The target was small ubiquitin-related modifier (SUMO).

Target sequence: MSEEKPKEGVKTENDHINLKVAGQDGSVVQFKIKRHTPLSKLMKAYCERQGLSMRQIRFRFDGQPISETDTPAQLEMEDEDTIDVFQQQTGGVRGGQLPLGCSP

Starting binder sequence: QRRRRRRRRRRRRRRIRRRRMRVILGGRTYYITITIITELDGGGEEDATVIIYNENGQIELIIIYDSEEIPLIRALMNQ

Co-folded model of the target and the binder:
Amino acid sequence: MSEEKPKEGVKTENDHINLKVAGQDGSVVQFKIKRHTPLSKLMKAYCERQGLSMRQIRFRFDGQPISETDTPAQLEMEDEDTIDVFQQQTGGVRGGQLPLGCSP
Amino acid sequence: QRRRRRRRRRRRRRRIRRRRMRVILGGRTYYITITIITELDGGGEEDATVIIYNENGQIELIIIYDSEEIPLIRALMNQ
């Protein structure tokens, strides 16, 4: 048997960590997710709840984009860490309603 | 001839099962939505999500489950 199996875990009995997803409007949505679960599942759930598509927004942790296969463990996320959500910058400007400072 | 670019990627078919219930904990009312999504084209992989709302309809918590937890979540859905 692997000696790693009986190792003392520093984590509690739950594998889930608490993550916050912060929108640019100041909203915060709380999530629980296992450290080994792909963050794409969290991102999809957020988009479905907010009525957005994955193409409309981007997710970042510590300023870095989150890939479909990234997990909290791979990104070394800790309990209560925050994921930031940004609007995808596209060429979808309508009627000059947006400032000229927007770039694709 | 019709020269339309209708390039569609291979579609992934899904089944979505959803249940909503009301739960009272510590004198407070919560509304819980349980969703299970089954990928029909990918070996039957399943994802489960639970969303907990407070009595004002605001999201308190979203719980993301992996495939190992699905049997437990399905049992809750059938209660």

All structures, and all verdicts on whether a change strengthened, weakened or preserved binding, were computed rather than measured.

The first mutant, D66E+E69M, altered binder Asp66, a loop residue that grazed target Lys34, Thr37 and Lys41, and binder Glu69, a helix residue salt-bridged to target Lys34. All told, it was predicted to bind much more weakly. Glu66 gained a hydrogen bond to Thr37 and a salt bridge to Lys41, but Met69 found no lasting partner. The lost charge pair with Lys34 may have outweighed those gains.

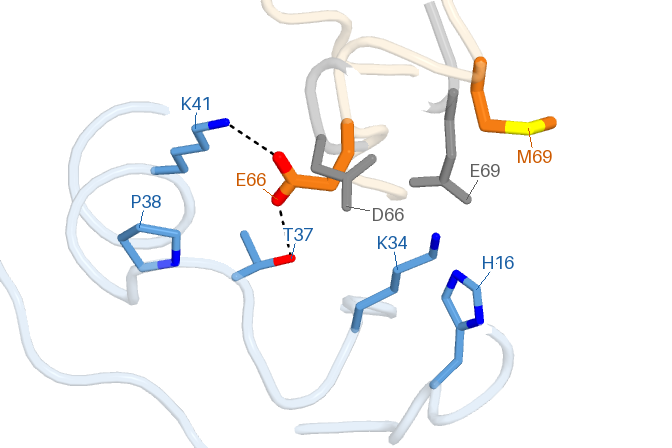
D66E+E69M near target Lys34, Thr37 and Lys41, with old side chains in gray, new ones in orange and target residues in blue. Only one of the repeated predictions is pictured each time, with dashes for its possible hydrogen bonds; a bond that most other predictions lack is treated as absent in the text.

D66E+E69Y replaced the same two acidic residues. When it was introduced into the running best, still the starting design, predicted binding declined sharply. Glu66 again hydrogen-bonded to target Thr37, while Tyr69 lay against target His16 and Lys34. An aromatic ring can cover a lysine's hydrocarbon stem but cannot balance its charge, which may explain the decline.

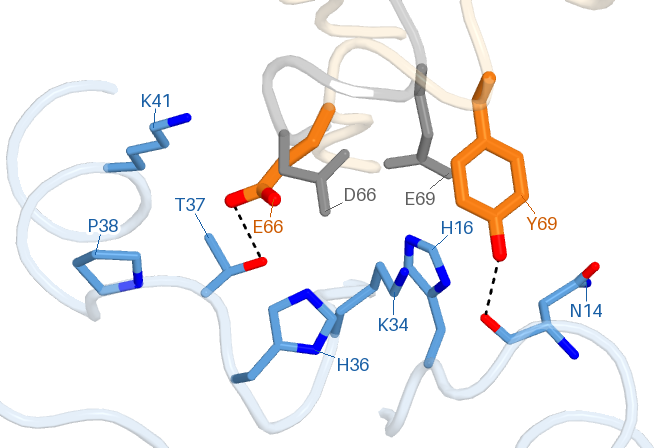
D66E+E69Y near target His16, Lys34 and Thr37.

D47T+E69K changed binder Asp47, a strand residue salt-bridged to target Lys41, together with Glu69, the partner of target Lys34. Relative to the running best, this made a far poorer binder in the prediction. No reliable bound arrangement emerged. Removing two acids and adding a positive charge plausibly suited this lysine-rich surface badly.

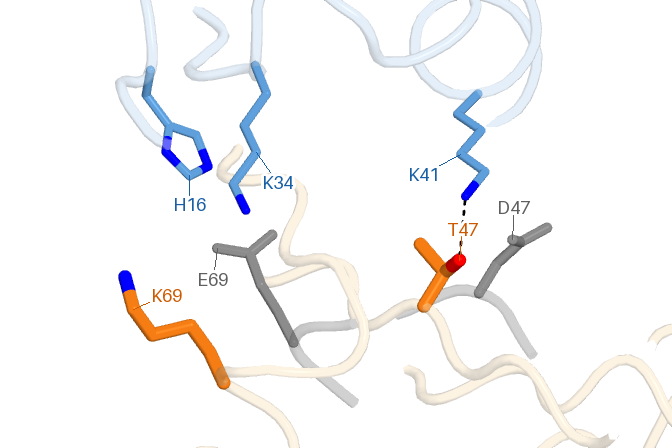
D47T+E69K near target Lys34 and Lys41.

E45K+I59L changed two binder loop residues: Glu45, which had no stable target contact, and Ile59, which rested on target Arg49. The pair was likely neutral for predicted binding. Lys45 remained unengaged, and Leu59 reached target Val29 as well as Arg49, an addition that brought no evident benefit.

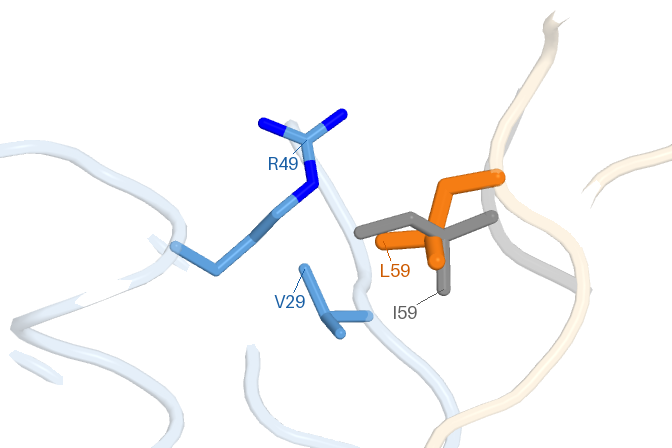
I59L near target Val29 and Arg49.

R18Y+I64T combined a change at binder Arg18, then without a stable contact, with one at Ile64 in the binder's fourth strand. Ile64 nestled among target Phe31, Ile33, Lys41 and Leu42, and its backbone hydrogen-bonded to that of Lys32. This mutant was expected to bind much more weakly. Its placement on the target was uncertain, but a hydroxyl in that largely hydrophobic pocket was a plausible cause.

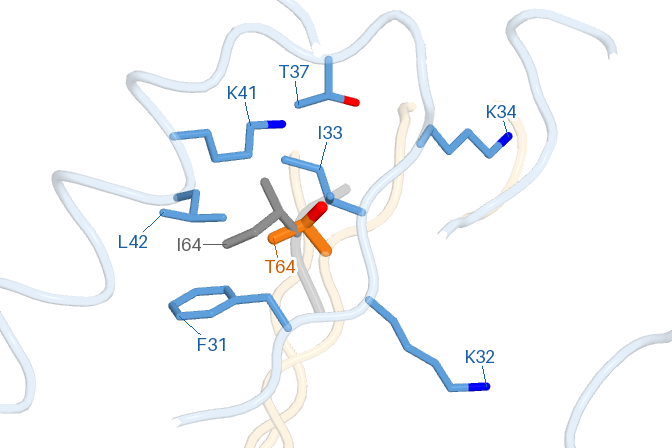
I64T near target Phe31, Ile33, Lys41 and Leu42.

L61H replaced binder Leu61, which lay along target Gln30, Phe31 and Lys32 from the same strand. With this change, predicted binding declined. His61 retained Gln30 and Lys32 but not Phe31. A rigid, polar ring may have fitted the hydrocarbon parts of these side chains less well than leucine.

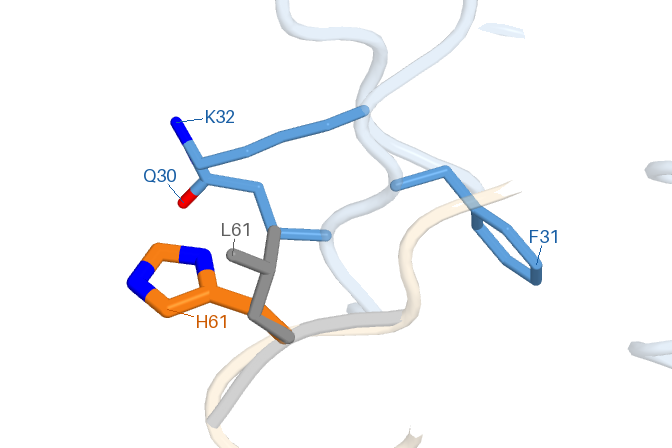
L61H near target Gln30, Phe31 and Lys32.

L61M put methionine in place of that leucine, beside the same three target residues. Relative to the running best, it gave an equivalent binder in the model. Met61 touched Gln30 and Lys32 and also lacked Phe31, so losing Phe31 could not by itself explain the histidine result. A flexible, nonpolar side chain seemed sufficient here.

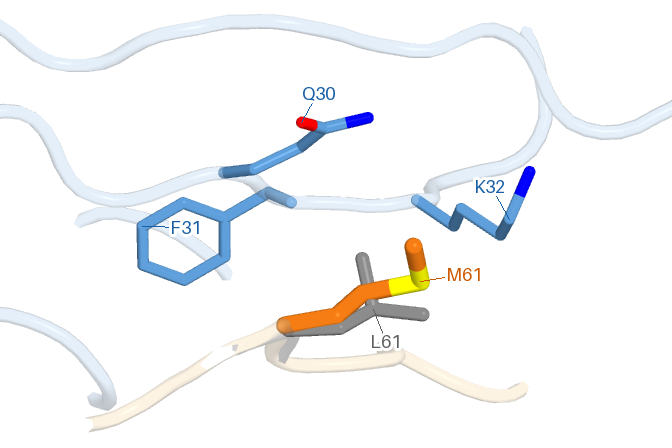
L61M near target Gln30, Phe31 and Lys32.

R18Q+E69Y changed the unengaged binder Arg18 and the binder glutamate paired with target Lys34. The combination was predicted to be detrimental to binding. Gln18 made no steady contact, Tyr69 again met target His16 and Lys34, and binder Ile64 gained a backbone hydrogen bond to His16. The missing salt bridge remained the likeliest cost. The decline was smaller than with D66E+E69Y, hinting that D66E had carried a penalty of its own.

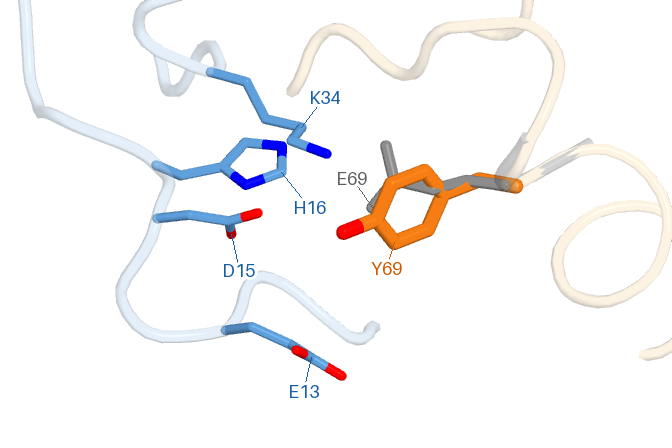
E69Y near target His16 and Lys34, with the old binder laid onto the new pose.

Y53M+L61K altered binder Tyr53, a strand residue that brushed target Arg49, and Leu61, which lay along target Gln30 to Lys32. Overall, the mutant was computed to bind more weakly. Met53 had no lasting contact, while Lys61 hydrogen-bonded to target Asn18 and touched Lys32. Placing one lysine beside another may have been unfavorable, although the two changes were not separated.

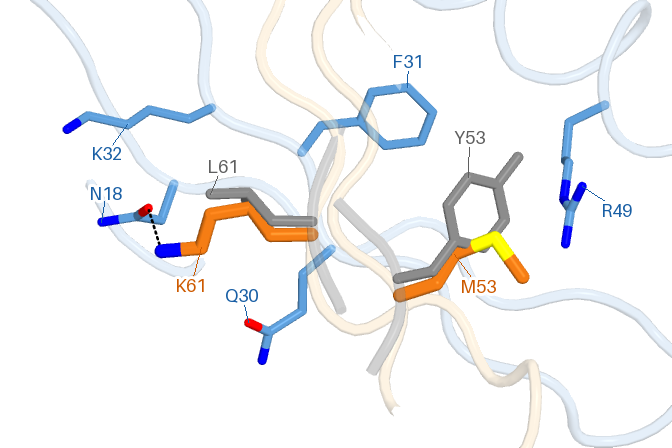
Y53M+L61K near target Asn18, Lys32 and Arg49.

Y53E+L61M revisited the same binder positions, beside target Arg49 and the Gln30 to Lys32 strand. On its introduction, predicted binding held steady. Glu53 formed a salt bridge with Arg49, and Met61 touched Gln30 and Lys32. Since L61M alone had been neutral, the new bridge apparently added little, perhaps because pairing charges costs them some of their hydration.

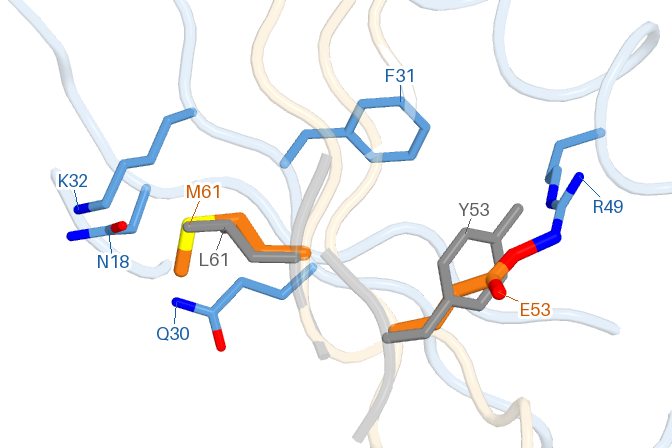
Y53E+L61M near target Gln30, Lys32 and Arg49.

I59F changed only the binder isoleucine resting on target Arg49. It made a better binder in the prediction and became the running best. Phe59 touched target Val29 and Arg49, as leucine had, so its advantage may have come from the broad ring, which suits an arginine's flat guanidinium group. The gain came even though binder Leu61 drew away from target Phe31 and Lys32, and binder Asp47 kept only its salt bridge to Lys41.

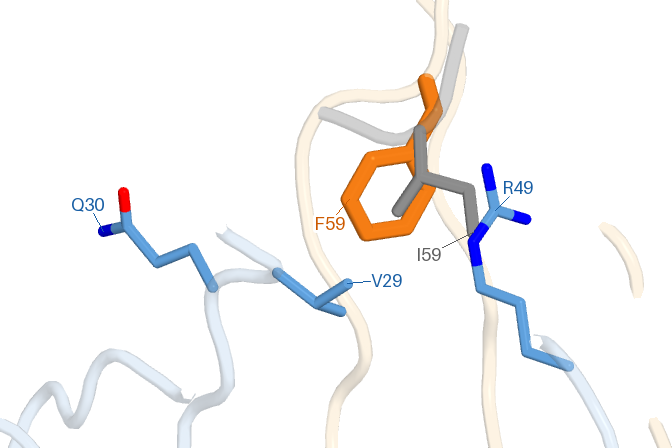
I59F near target Val29 and Arg49.

D47E+L61P, made on this Phe59 design, changed binder Asp47, paired with target Lys41, and Leu61, now touching only target Gln30. It was expected to be highly detrimental to binding. The model gave no dependable complex. Proline lacks a backbone amide hydrogen and may have distorted the strand that pairs with the target, though the longer acid could also have contributed.

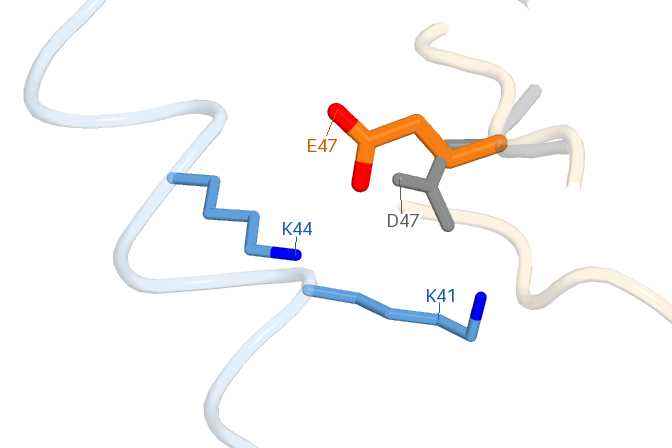
D47E near target Lys41 and Lys44, with the mutant laid onto the earlier design's pose.

R14K+I64T altered binder Arg14, which skimmed target Glu48, and the pocket residue Ile64. All told, this mutant was predicted to bind far more weakly. Lys14 made no stable contact. Thr64 kept its backbone bond to target Lys32 and touched Phe31 and Lys41, but lost Ile33 and Leu42. Binder Arg18 gained a salt bridge to Glu48 and binder Ile62 reached target Val29, without making up the loss. Both Thr64 mutants thus pointed to a pocket that disfavored polarity.

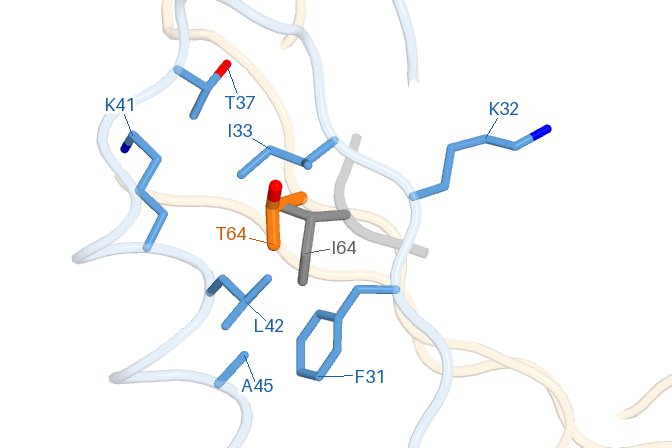
I64T near target Phe31, Ile33, Lys41 and Leu42.

E60Q+I63V changed two residues of the binder's fourth strand, which only lightly touched target Gln30 and Lys32, respectively. When it was introduced, predicted binding fell steeply. Yet Gln60 touched target Val29, formed a backbone bond with Gln30 and hydrogen-bonded to Arg49, while Val63 lay against Lys32. Other binder residues also gained contacts. The contacts did not explain this result, although losing a negative charge near a basic surface may have mattered.

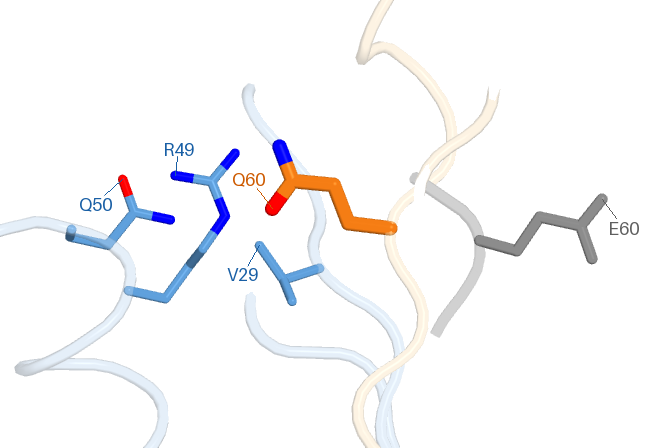
E60Q near target Val29, Arg49 and Gln50.

I62T+D66S replaced binder Ile62, which sat on target Phe31 and made backbone bonds with Gln30 and Lys32, and Asp66, which by then hydrogen-bonded to target His36 and touched Thr37. The modelled result was a much poorer binder. Thr62 kept the same partners, Ser66 only grazed target Lys34, His36 and Thr37, and the binder shifted on the target. Either a hydroxyl beside Phe31 or the loss of the aspartate could have been responsible.

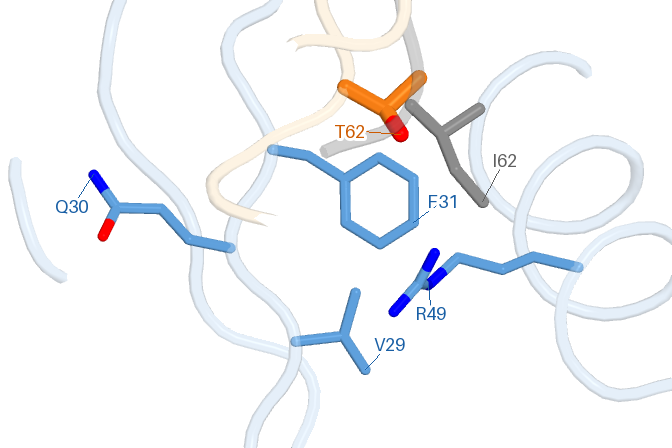
I62T near target Val29, Gln30 and Phe31.

L61M+I64V changed binder Leu61, beside target Gln30, and Ile64, in the pocket lined by target Phe31, Ile33, Lys41 and Leu42. The pair was predicted to benefit binding, and both changes were carried forward. Met61 touched Gln30 and Lys32, Val64 preserved all of isoleucine's contacts, and binder Asp47 gained a salt bridge to target Lys44. Valine is shaped like threonine, which supported polarity rather than size as the earlier problem. L61M had been neutral before Phe59 was present, but neither change was tested alone on this background.

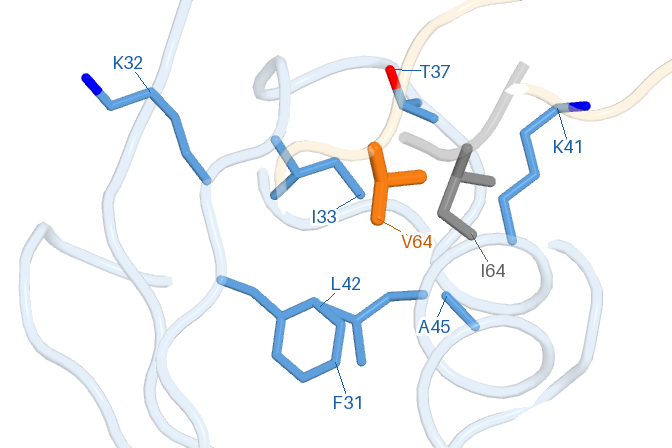
I64V near target Phe31, Ile33, Lys41 and Leu42.

I51E+S67D altered binder Ile51, a strand residue then barely reaching target Arg49, and Ser67, a helix residue grazing target Lys41. This mutant was computed to bind more strongly and became the running best. Glu51 formed a salt bridge with Arg49 and Asp67 another with Lys41, as the binder settled into a shifted position. Turning two marginal contacts into charge pairs probably helped, though their separate contributions were unknown.

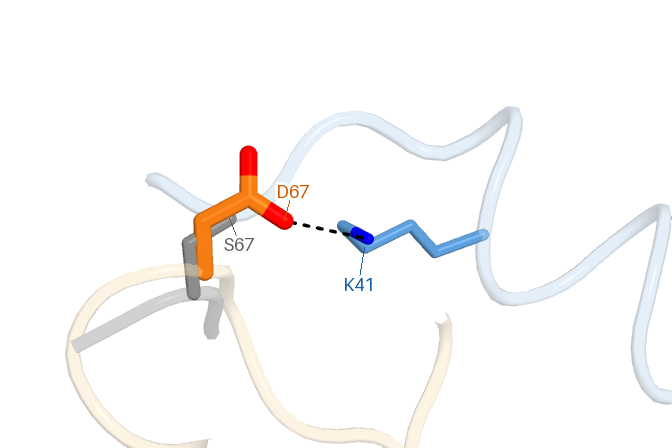
S67D near target Lys41.

The best design overall therefore carried I51E+I59F+L61M+I64V+S67D. It was predicted to bind far better than the starting design, with a confidently modelled interface.

Final binder sequence: QRRRRRRRRRRRRRRIRRRRMRVILGGRTYYITITIITELDGGGEEDATVEIYNENGQFEMIIVYDDEEIPLIRALMNQ

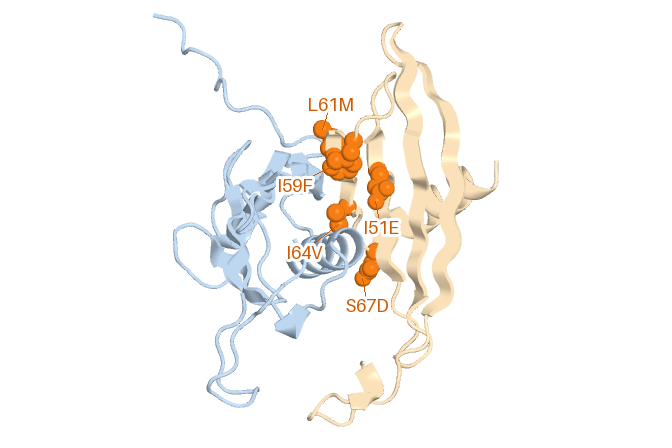
The final complex, with the target in pale blue, the binder in pale orange and the side chains that differ from the start as orange spheres.

The predictions favored a binder strand paired with the target's own, through backbone hydrogen bonds from binder positions 62 and 64 to target Gln30 and Lys32. They favored nonpolar side chains along it: isoleucine at 62 against target Phe31, valine or isoleucine at 64 in the pocket of Phe31, Ile33 and Leu42, and methionine or leucine at 61. An aromatic ring at binder position 59 suited target Val29 and Arg49.

Around this core, the predictions favored acids facing the target's basic residues: binder Asp47 with Lys41 and Lys44, Asp67 with Lys41, Glu51 with Arg49, and Glu69 with Lys34. Binder Arg14 and Arg18 complemented target Glu48. Predicted binding was poorer in mutants with threonine at binder position 62 or 64, with histidine, lysine or proline at 61, or with Asp47, Glu60, Asp66 or Glu69 replaced, although most of those changes were tested only in pairs. Additional contacts, even a salt bridge, did not by themselves ensure a predicted gain.